Engineer: The target is a lipocalin-like domain-containing protein from Bacteroidota, possibly just one domain of it: MRVFRNIGLYSGLLVCLCYAACSSPEGLKKSLVGKYASEGEDEYDNFRDTLEIRLLDNGNFDVQTIAHWSAAKMDNPLRPNENKKAGEWHSYGQDRTEVATLQASDTTLRITDPLTGQVKRIFVKSQGKTLEKTSRSGVKKVYHKVS

The starting design is a 72-residue minibinder: MKRRRVRRRFKVRRFGKGPMTEEEESEALDEGRIRMRRLIDALDLDVGPDDAEVYVDEDGDVYFRVYYEEAQ

Predicted complex (target, then binder):
Amino acid sequence: MRVFRNIGLYSGLLVCLCYAACSSPEGLKKSLVGKYASEGEDEYDNFRDTLEIRLLDNGNFDVQTIAHWSAAKMDNPLRPNENKKAGEWHSYGQDRTEVATLQASDTTLRITDPLTGQVKRIFVKSQGKTLEKTSRSGVKKVYHKVS
Amino acid sequence: MKRRRVRRRFKVRRFGKGPMTEEEESEALDEGRIRMRRLIDALDLDVGPDDAEVYVDEDGDVYFRVYYEEAQ
Repeated sequence: MRVFRNIGLYSGLLVCLCYAACSSPEGLKKSLVGKYASEGEDEYDNFRDTLEIRLLDNGNFDVQTIAHWSAAKMDNPLRPNENKKAGEWHSYGQDRTEVATLQASDTTLRITDPLTGQVKRIFVKSQGKTLEKTSRSGVKKVYHKVS
Repeated sequence: MKRRRVRRRFKVRRFGKGPMTEEEESEALDEGRIRMRRLIDALDLDVGPDDAEVYVDEDGDVYFRVYYEEAQ
């Protein structure tokens, strides 16, 4: 009965076989297309920062960040405000669309600043279900695919 | 080649009819400052130390305005 604990060691060989079949470059590119959200809240708002990714004809990607907020956690019937209804989401700002190249060796989307040559990296995790990036201030942000 | 300095204004809050009290205005400005920092972080904008402000316009709407540089 416990002799089959050593089958786990031989499963390492099966993991190696699965390694070659784990991803398709075309499958990963398709899985990146869509919307990713980073959700949170503060004193005033629920927020859902969104990365939108579209695949370009040349195999690169358009990437755009959009700040979405719901500006109320509860409705205030005593001071009604069309922009402060609980559960209503609005875009409060968006970045310019940027072009990213997928680097297969480390599975990152890379955006190069044309002036400085500096590269922003967006790390692709969970086979395209999660994106991670670090801001200029060093804050790590995680986005989960929502569509 | 130089980065262009870009000015963007963001509307944060709209009040109903009537003037704000001092307490309402202070709260609106605080909310505006929090949202300004949130938007700068959300969009990772390259904003200098004197290039962001929060204000209330004559209609009682809270805005923040940022100047930042972007590649042309």

How does it sit?

Analyst: Every structure and outcome here is computed by a prediction model, with no lab measurement behind it. The binder's helix lies across the target's strands, from the loop bearing Y44 to T65 and Q94. The binder's first strand meets target Y92, and the loop after its helix reaches target R136.

Engineer: Take R14P with A42T. Binder R14, in a loop, hydrogen-bonds through its backbone to target N81, while helix residue A42 only grazes target D49, K141 and their neighbours. Is this an improvement on the start?

Analyst: No, it's predicted to be on par, so the start remains the current lead. T42 hydrogen-bonds to target D49 and K141, while P14 loses the N81 bond. A gain and a loss may cancel.

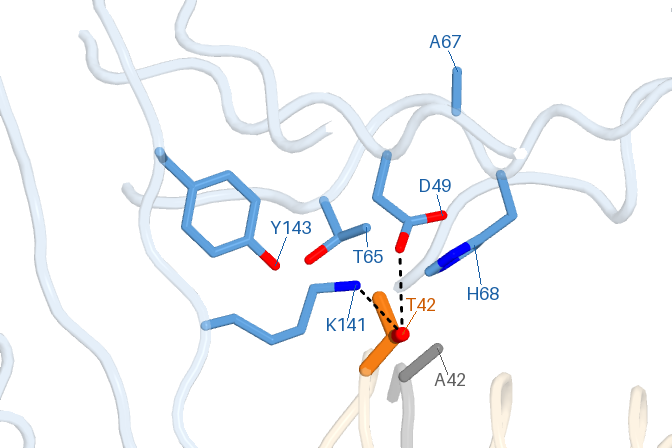
A42T near target D49 and K141, with the old side chain gray, the new one orange and target residues blue. Throughout, dashed lines are the polar contacts of just the one model drawn; the text follows the consensus of the predictions, so the two can differ.

Engineer: Next, R38Y with L43I, both in the helix. R38 rests on target F47 and forms a salt bridge with D49; L43 contacts target T65, Q94 and D95. Keep or drop?

Analyst: Drop it; predicted binding suffers badly, and the binder finds no reliable placement. Tyrosine gives up the salt bridge, and isoleucine branches closer to the backbone than leucine. Either could be responsible.

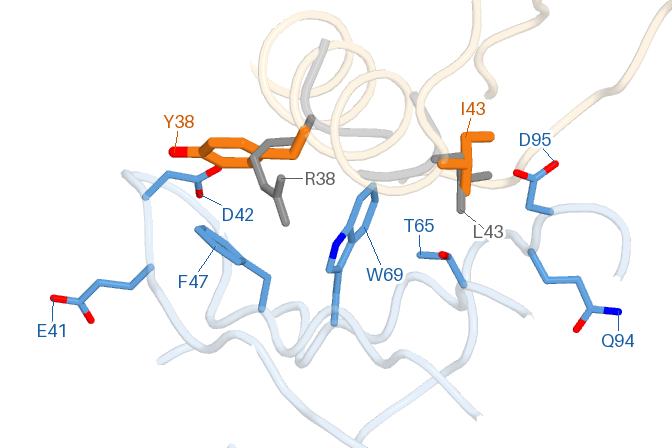
R38Y and L43I laid onto the earlier pose, near target F47, T65 and Q94.

Engineer: Consider K17S with L43F. Loop residue K17 has no lasting contact, and L43 still lies against target T65, Q94 and D95. Does this hurt binding?

Analyst: No, it's predicted to help, and becomes the current lead. F43 keeps those contacts and adds target A67 and Y92, while S17 just brushes target L78 and R79. The broader ring plausibly covers more surface, though the two replacements share the credit.

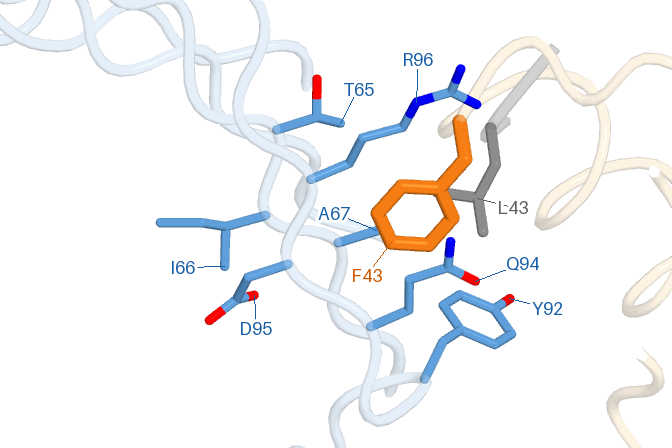
L43F among target T65, A67, Y92, Q94 and D95.

Engineer: Now R14W with E31Q. R14 currently pairs with target E82. Helix residue E31 touches target Y44 and pairs with K84, though it sits near the like-charged D45. Does this beat the current lead?

Analyst: No, it's a predicted step backward. W14 makes a backbone hydrogen bond to target N81, and Q31 keeps only Y44. Losing both salt bridges probably outweighs any relief from repulsion.

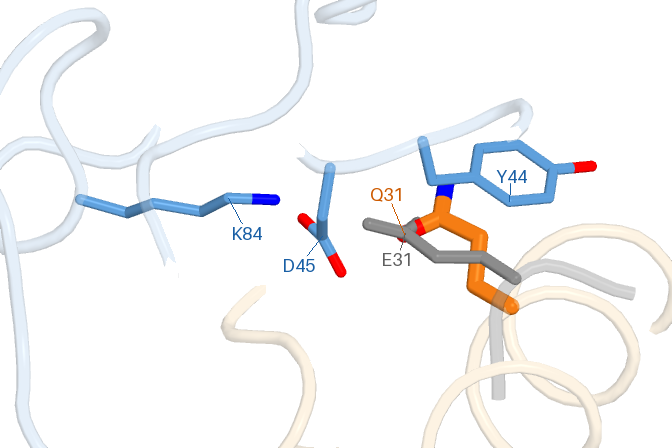
E31Q beside target Y44, D45 and K84.

Engineer: What about D41Y with F43W? Helix residue D41 hydrogen-bonds to target S135 and S137 and touches V139; F43 covers the patch around target T65. Would you keep it?

Analyst: Drop it; predicted binding falls sharply. Y41 trades those bonds for contact with target K141, and W43 retains only T65 and D95. Binder D44 also loses its salt bridge to target R136. The larger rings may not fit.

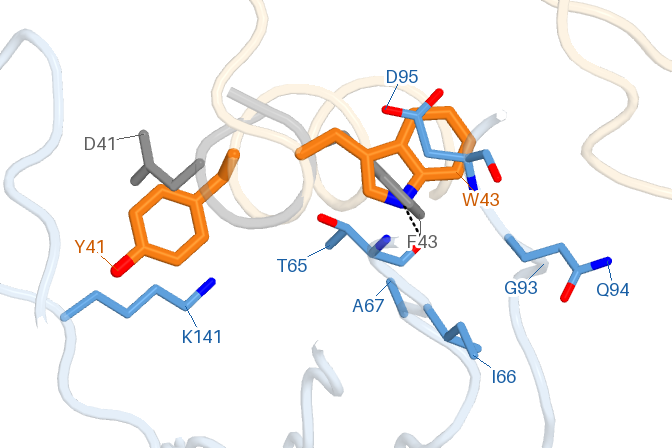
D41Y and F43W near target K141, T65 and D95.

Engineer: Next is F10M with R37L. F10, on the first strand, leans on target Y92, and helix residue R37 has no regular partner. Does binding suffer?

Analyst: No, the prediction is essentially neutral, so the current lead stays. M10 keeps target Y92 and adds W69; L37 stays clear of the target. A flexible nonpolar chain seems able to stand in for the ring.

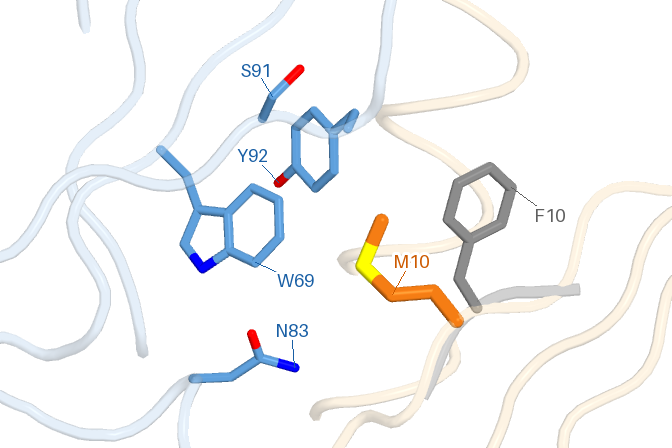
F10M near target W69 and Y92.

Engineer: Then F43D with D46Q. F43 spans target T65, A67, Y92, Q94 and D95, and loop residue D46 lies against target R136. Is that an improvement?

Analyst: No, it's a large predicted step backward, with no dependable pose. Aspartate removes the ring and could put a negative charge near target D95, while glutamine removes one beside R136. Their effects can't be separated.

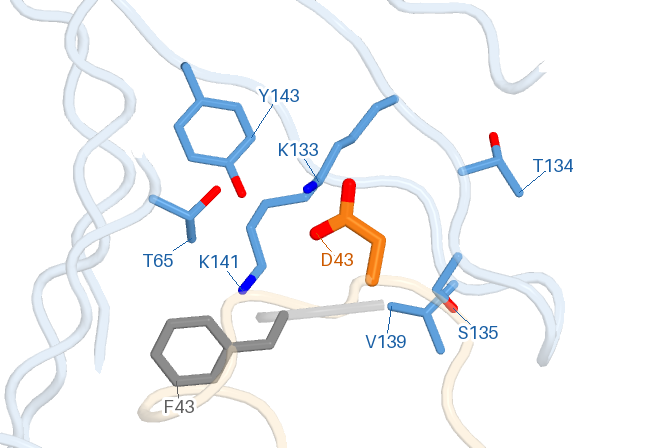
F43D laid onto the earlier pose, with target T65, K133, S135 and K141.

Engineer: Take R8Q alone. R8, on the first strand, hydrogen-bonds to the backbone of target Y92. Keep it or drop it?

Analyst: Drop it; modelled binding suffers. Q8 holds no consistent contact. Glutamine can donate hydrogen bonds too, but it probably lacks the reach or charge that suits arginine to this strand.

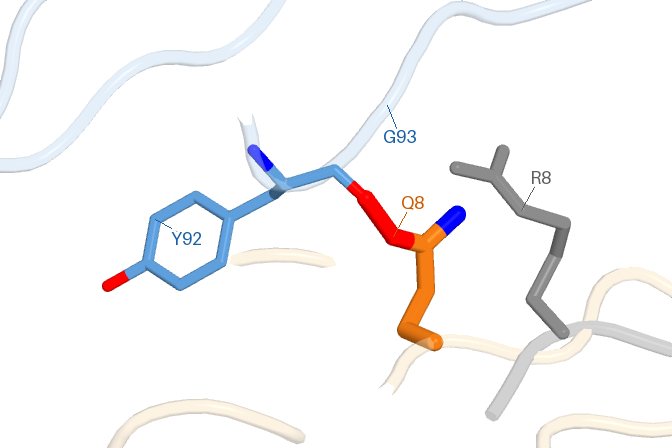
R8Q near target Y92 and G93, with the old binder laid onto the new pose.

Engineer: Now D30W with E31M, in the helix. D30 hydrogen-bonds to target Y44 near the like-charged E43, and E31 touches Y44 and pairs with target K84. Does this hurt?

Analyst: Yes, predicted binding suffers. Both new side chains rest on target Y44, but the hydrogen bond and salt bridge disappear. As with E31Q, the loss of the K84 pairing may matter.

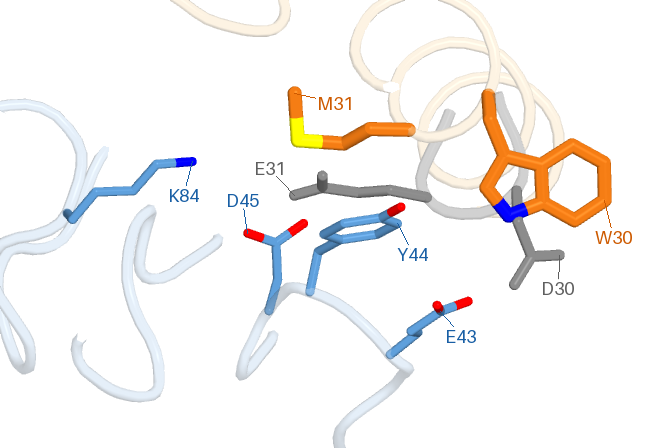
D30W and E31M beside target E43, Y44, D45 and K84.

Engineer: How about S17D with Y68K? S17 skims target L78 and R79, and Y68, on the binder's third strand, has no stable target contact. Better than the current lead?

Analyst: No, it's predicted to be far worse. D17 makes a backbone hydrogen bond to target R79, and K68 finds no partner. The binder shifts, losing its bonds to target E82 and Y44. The local contacts don't explain why.

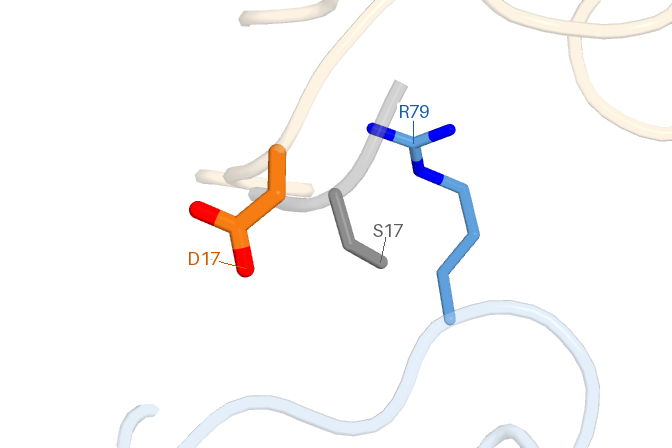
S17D near target R79, with the old binder laid onto the new pose.

Engineer: Next, D44Q alone. Just past the helix, D44 touches target S135 and holds R136 through a salt bridge and hydrogen bonds involving both backbones. Would you keep it?

Analyst: Drop it; predicted binding suffers severely, and no convincing pose remains. Glutamine is neutral and longer, so it likely spoils both the charge pairing and the close fit against target R136.

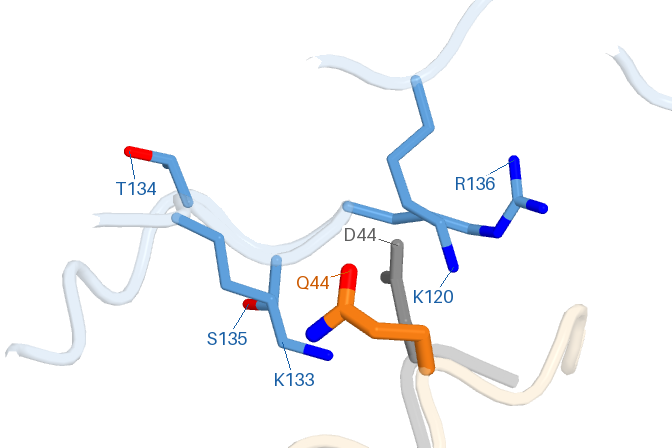
D44Q laid onto the earlier pose, near target K120, S135 and R136.

Engineer: Consider R13P with A42T. Loop residue R13 hardly reaches target N81, and A42 sits loosely near target D49 and K141. Does the pair hurt binding?

Analyst: No, it's expected to help, and becomes the current lead. P13 nestles against target A71 and K84, with a backbone hydrogen bond to K84, and binder F15 gains target N76 and K84. T42 again bonds to D49 and K141. Proline may steady the loop, but neither replacement appears alone.

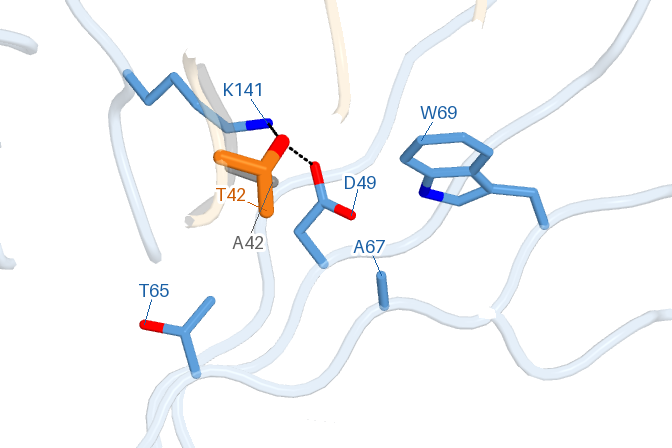
A42T near target D49, T65 and K141.

Engineer: Now R8Y with F10T. In this lead, R8 only brushes target Y92, G93 and Q94, while F10 leans on Y92. Is it an improvement?

Analyst: No, the prediction is a step backward. Y8 hydrogen-bonds to target D95 and T10 touches W69 and Y92, but binder M1 and R3 lose contacts with target P114 and L115. The strand may sit less well, despite its new contacts.

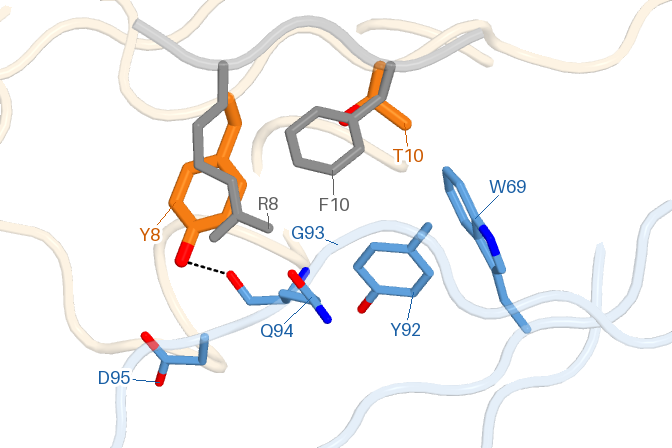
R8Y and F10T near target W69, Y92 and D95.

Engineer: Then L39I with F43L. Helix residue L39 rests on target W69, and F43 on target T65, A67, Q94 and D95. Keep or drop?

Analyst: Either way; predicted binding hardly shifts, so the current lead stands. I39 touches target W69 and Y92, and L43 touches T65, G93 and Q94. Leucine evidently can serve at 43 here, perhaps helped by its new neighbour.

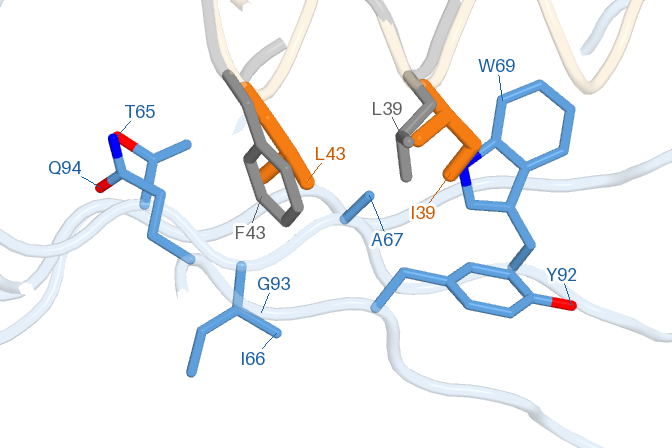
L39I and F43L near target T65, W69, Y92 and Q94.

Engineer: Take Y68E alone. Y68 still has no persistent target contact. Does replacing it hurt?

Analyst: Yes, computed binding suffers. E68 doesn't engage the target either, yet the binder loses contacts with target P114, K120 and Y92. Since Y68K also appears in a poorer design, the tyrosine may support the binder's own fold, though the contacts can't establish that.

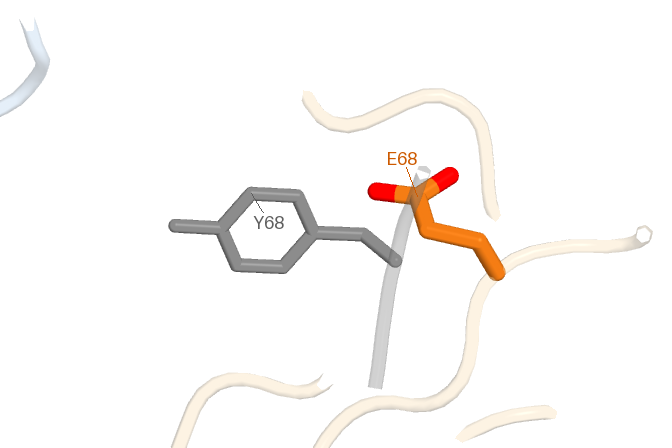
Y68E, with no target residue close enough to draw.

Engineer: Next, I34Y. Helix residue I34 lies against target D42 and Y44. Does it improve on the current lead?

Analyst: Yes, it's a predicted improvement and becomes the current lead. Y34 keeps both contacts, adds target E43 and hydrogen-bonds to D42. Tyrosine seems suited to this acidic loop, offering a ring to cover it and a hydroxyl to bond with it.

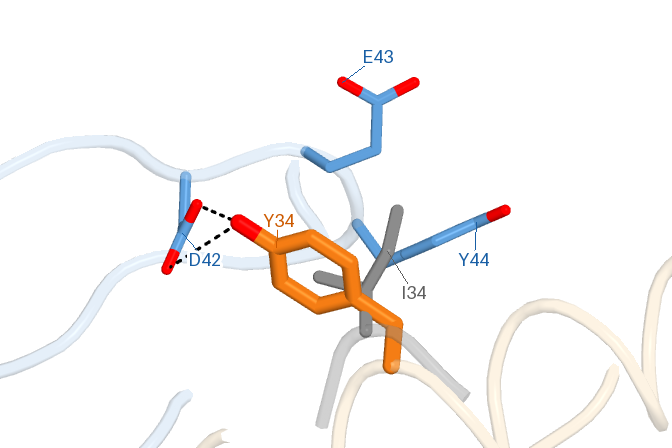
I34Y against target D42, E43 and Y44.

Engineer: Now P13R with R14L. P13 sits against target A71 and K84, bonding to K84 through its backbone, and R14's backbone bonds to target N81. Would you keep it?

Analyst: Drop it; predicted binding falls steeply. R13 merely grazes target N83, L14 has no lasting contact, and binder F15 loses target A72 and N76. The loop appears to loosen, consistent with proline helping to shape it.

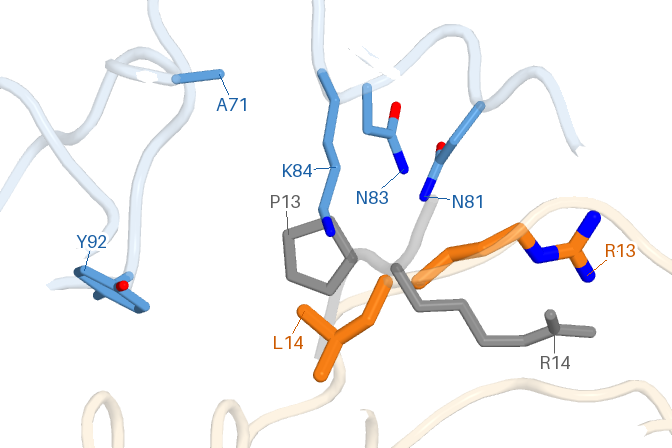
P13R and R14L near target A71, N81, N83 and K84.

Engineer: Which design is best overall?

Analyst: The one carrying R13P, K17S, I34Y, A42T and L43F. It is predicted to bind far better than the start, with a confidently modelled interface: MKRRRVRRRFKVPRFGSGPMTEEEESEALDEGRYRMRRLIDTFDLDVGPDDAEVYVDEDGDVYFRVYYEEAQ

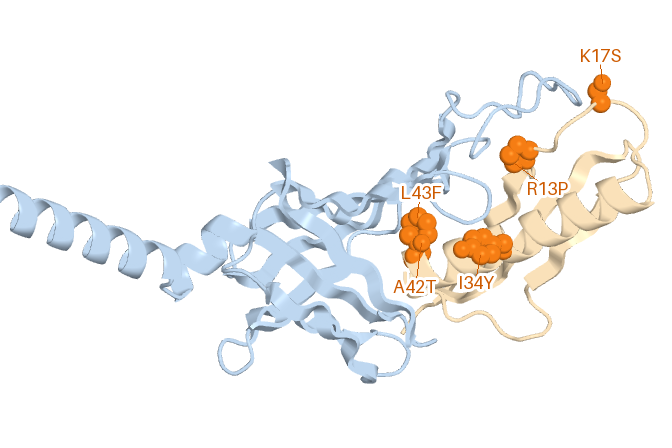
The final complex, with the target pale blue, the binder pale orange and side chains that differ from the start as orange spheres.

Engineer: So what does this target want from a binder?

Analyst: The predictions favor aspartate at binder position 44 against target R136, tyrosine at 34 against the D42 loop, and arginine at 8 beside the Y92 strand. Single replacements support each of these, along with keeping binder Y68 despite its lack of target contacts.

Paired replacements give weaker evidence for phenylalanine or leucine at binder position 43 over target T65, proline at 13 beside target K84, and threonine at 42, whose side-chain bonds don't persist in the final model. They also favor keeping binder E31 for target K84, R38 for the nearby aspartates, and D41 for target S135 and S137. Binder position 10 accepts phenylalanine or methionine against target Y92.

The modelled results argue against trading those charged and hydrogen-bonding side chains for bulk, placing a charge at binder position 68, or using aspartate, tryptophan or isoleucine at 43, although each of those three comes with a second replacement.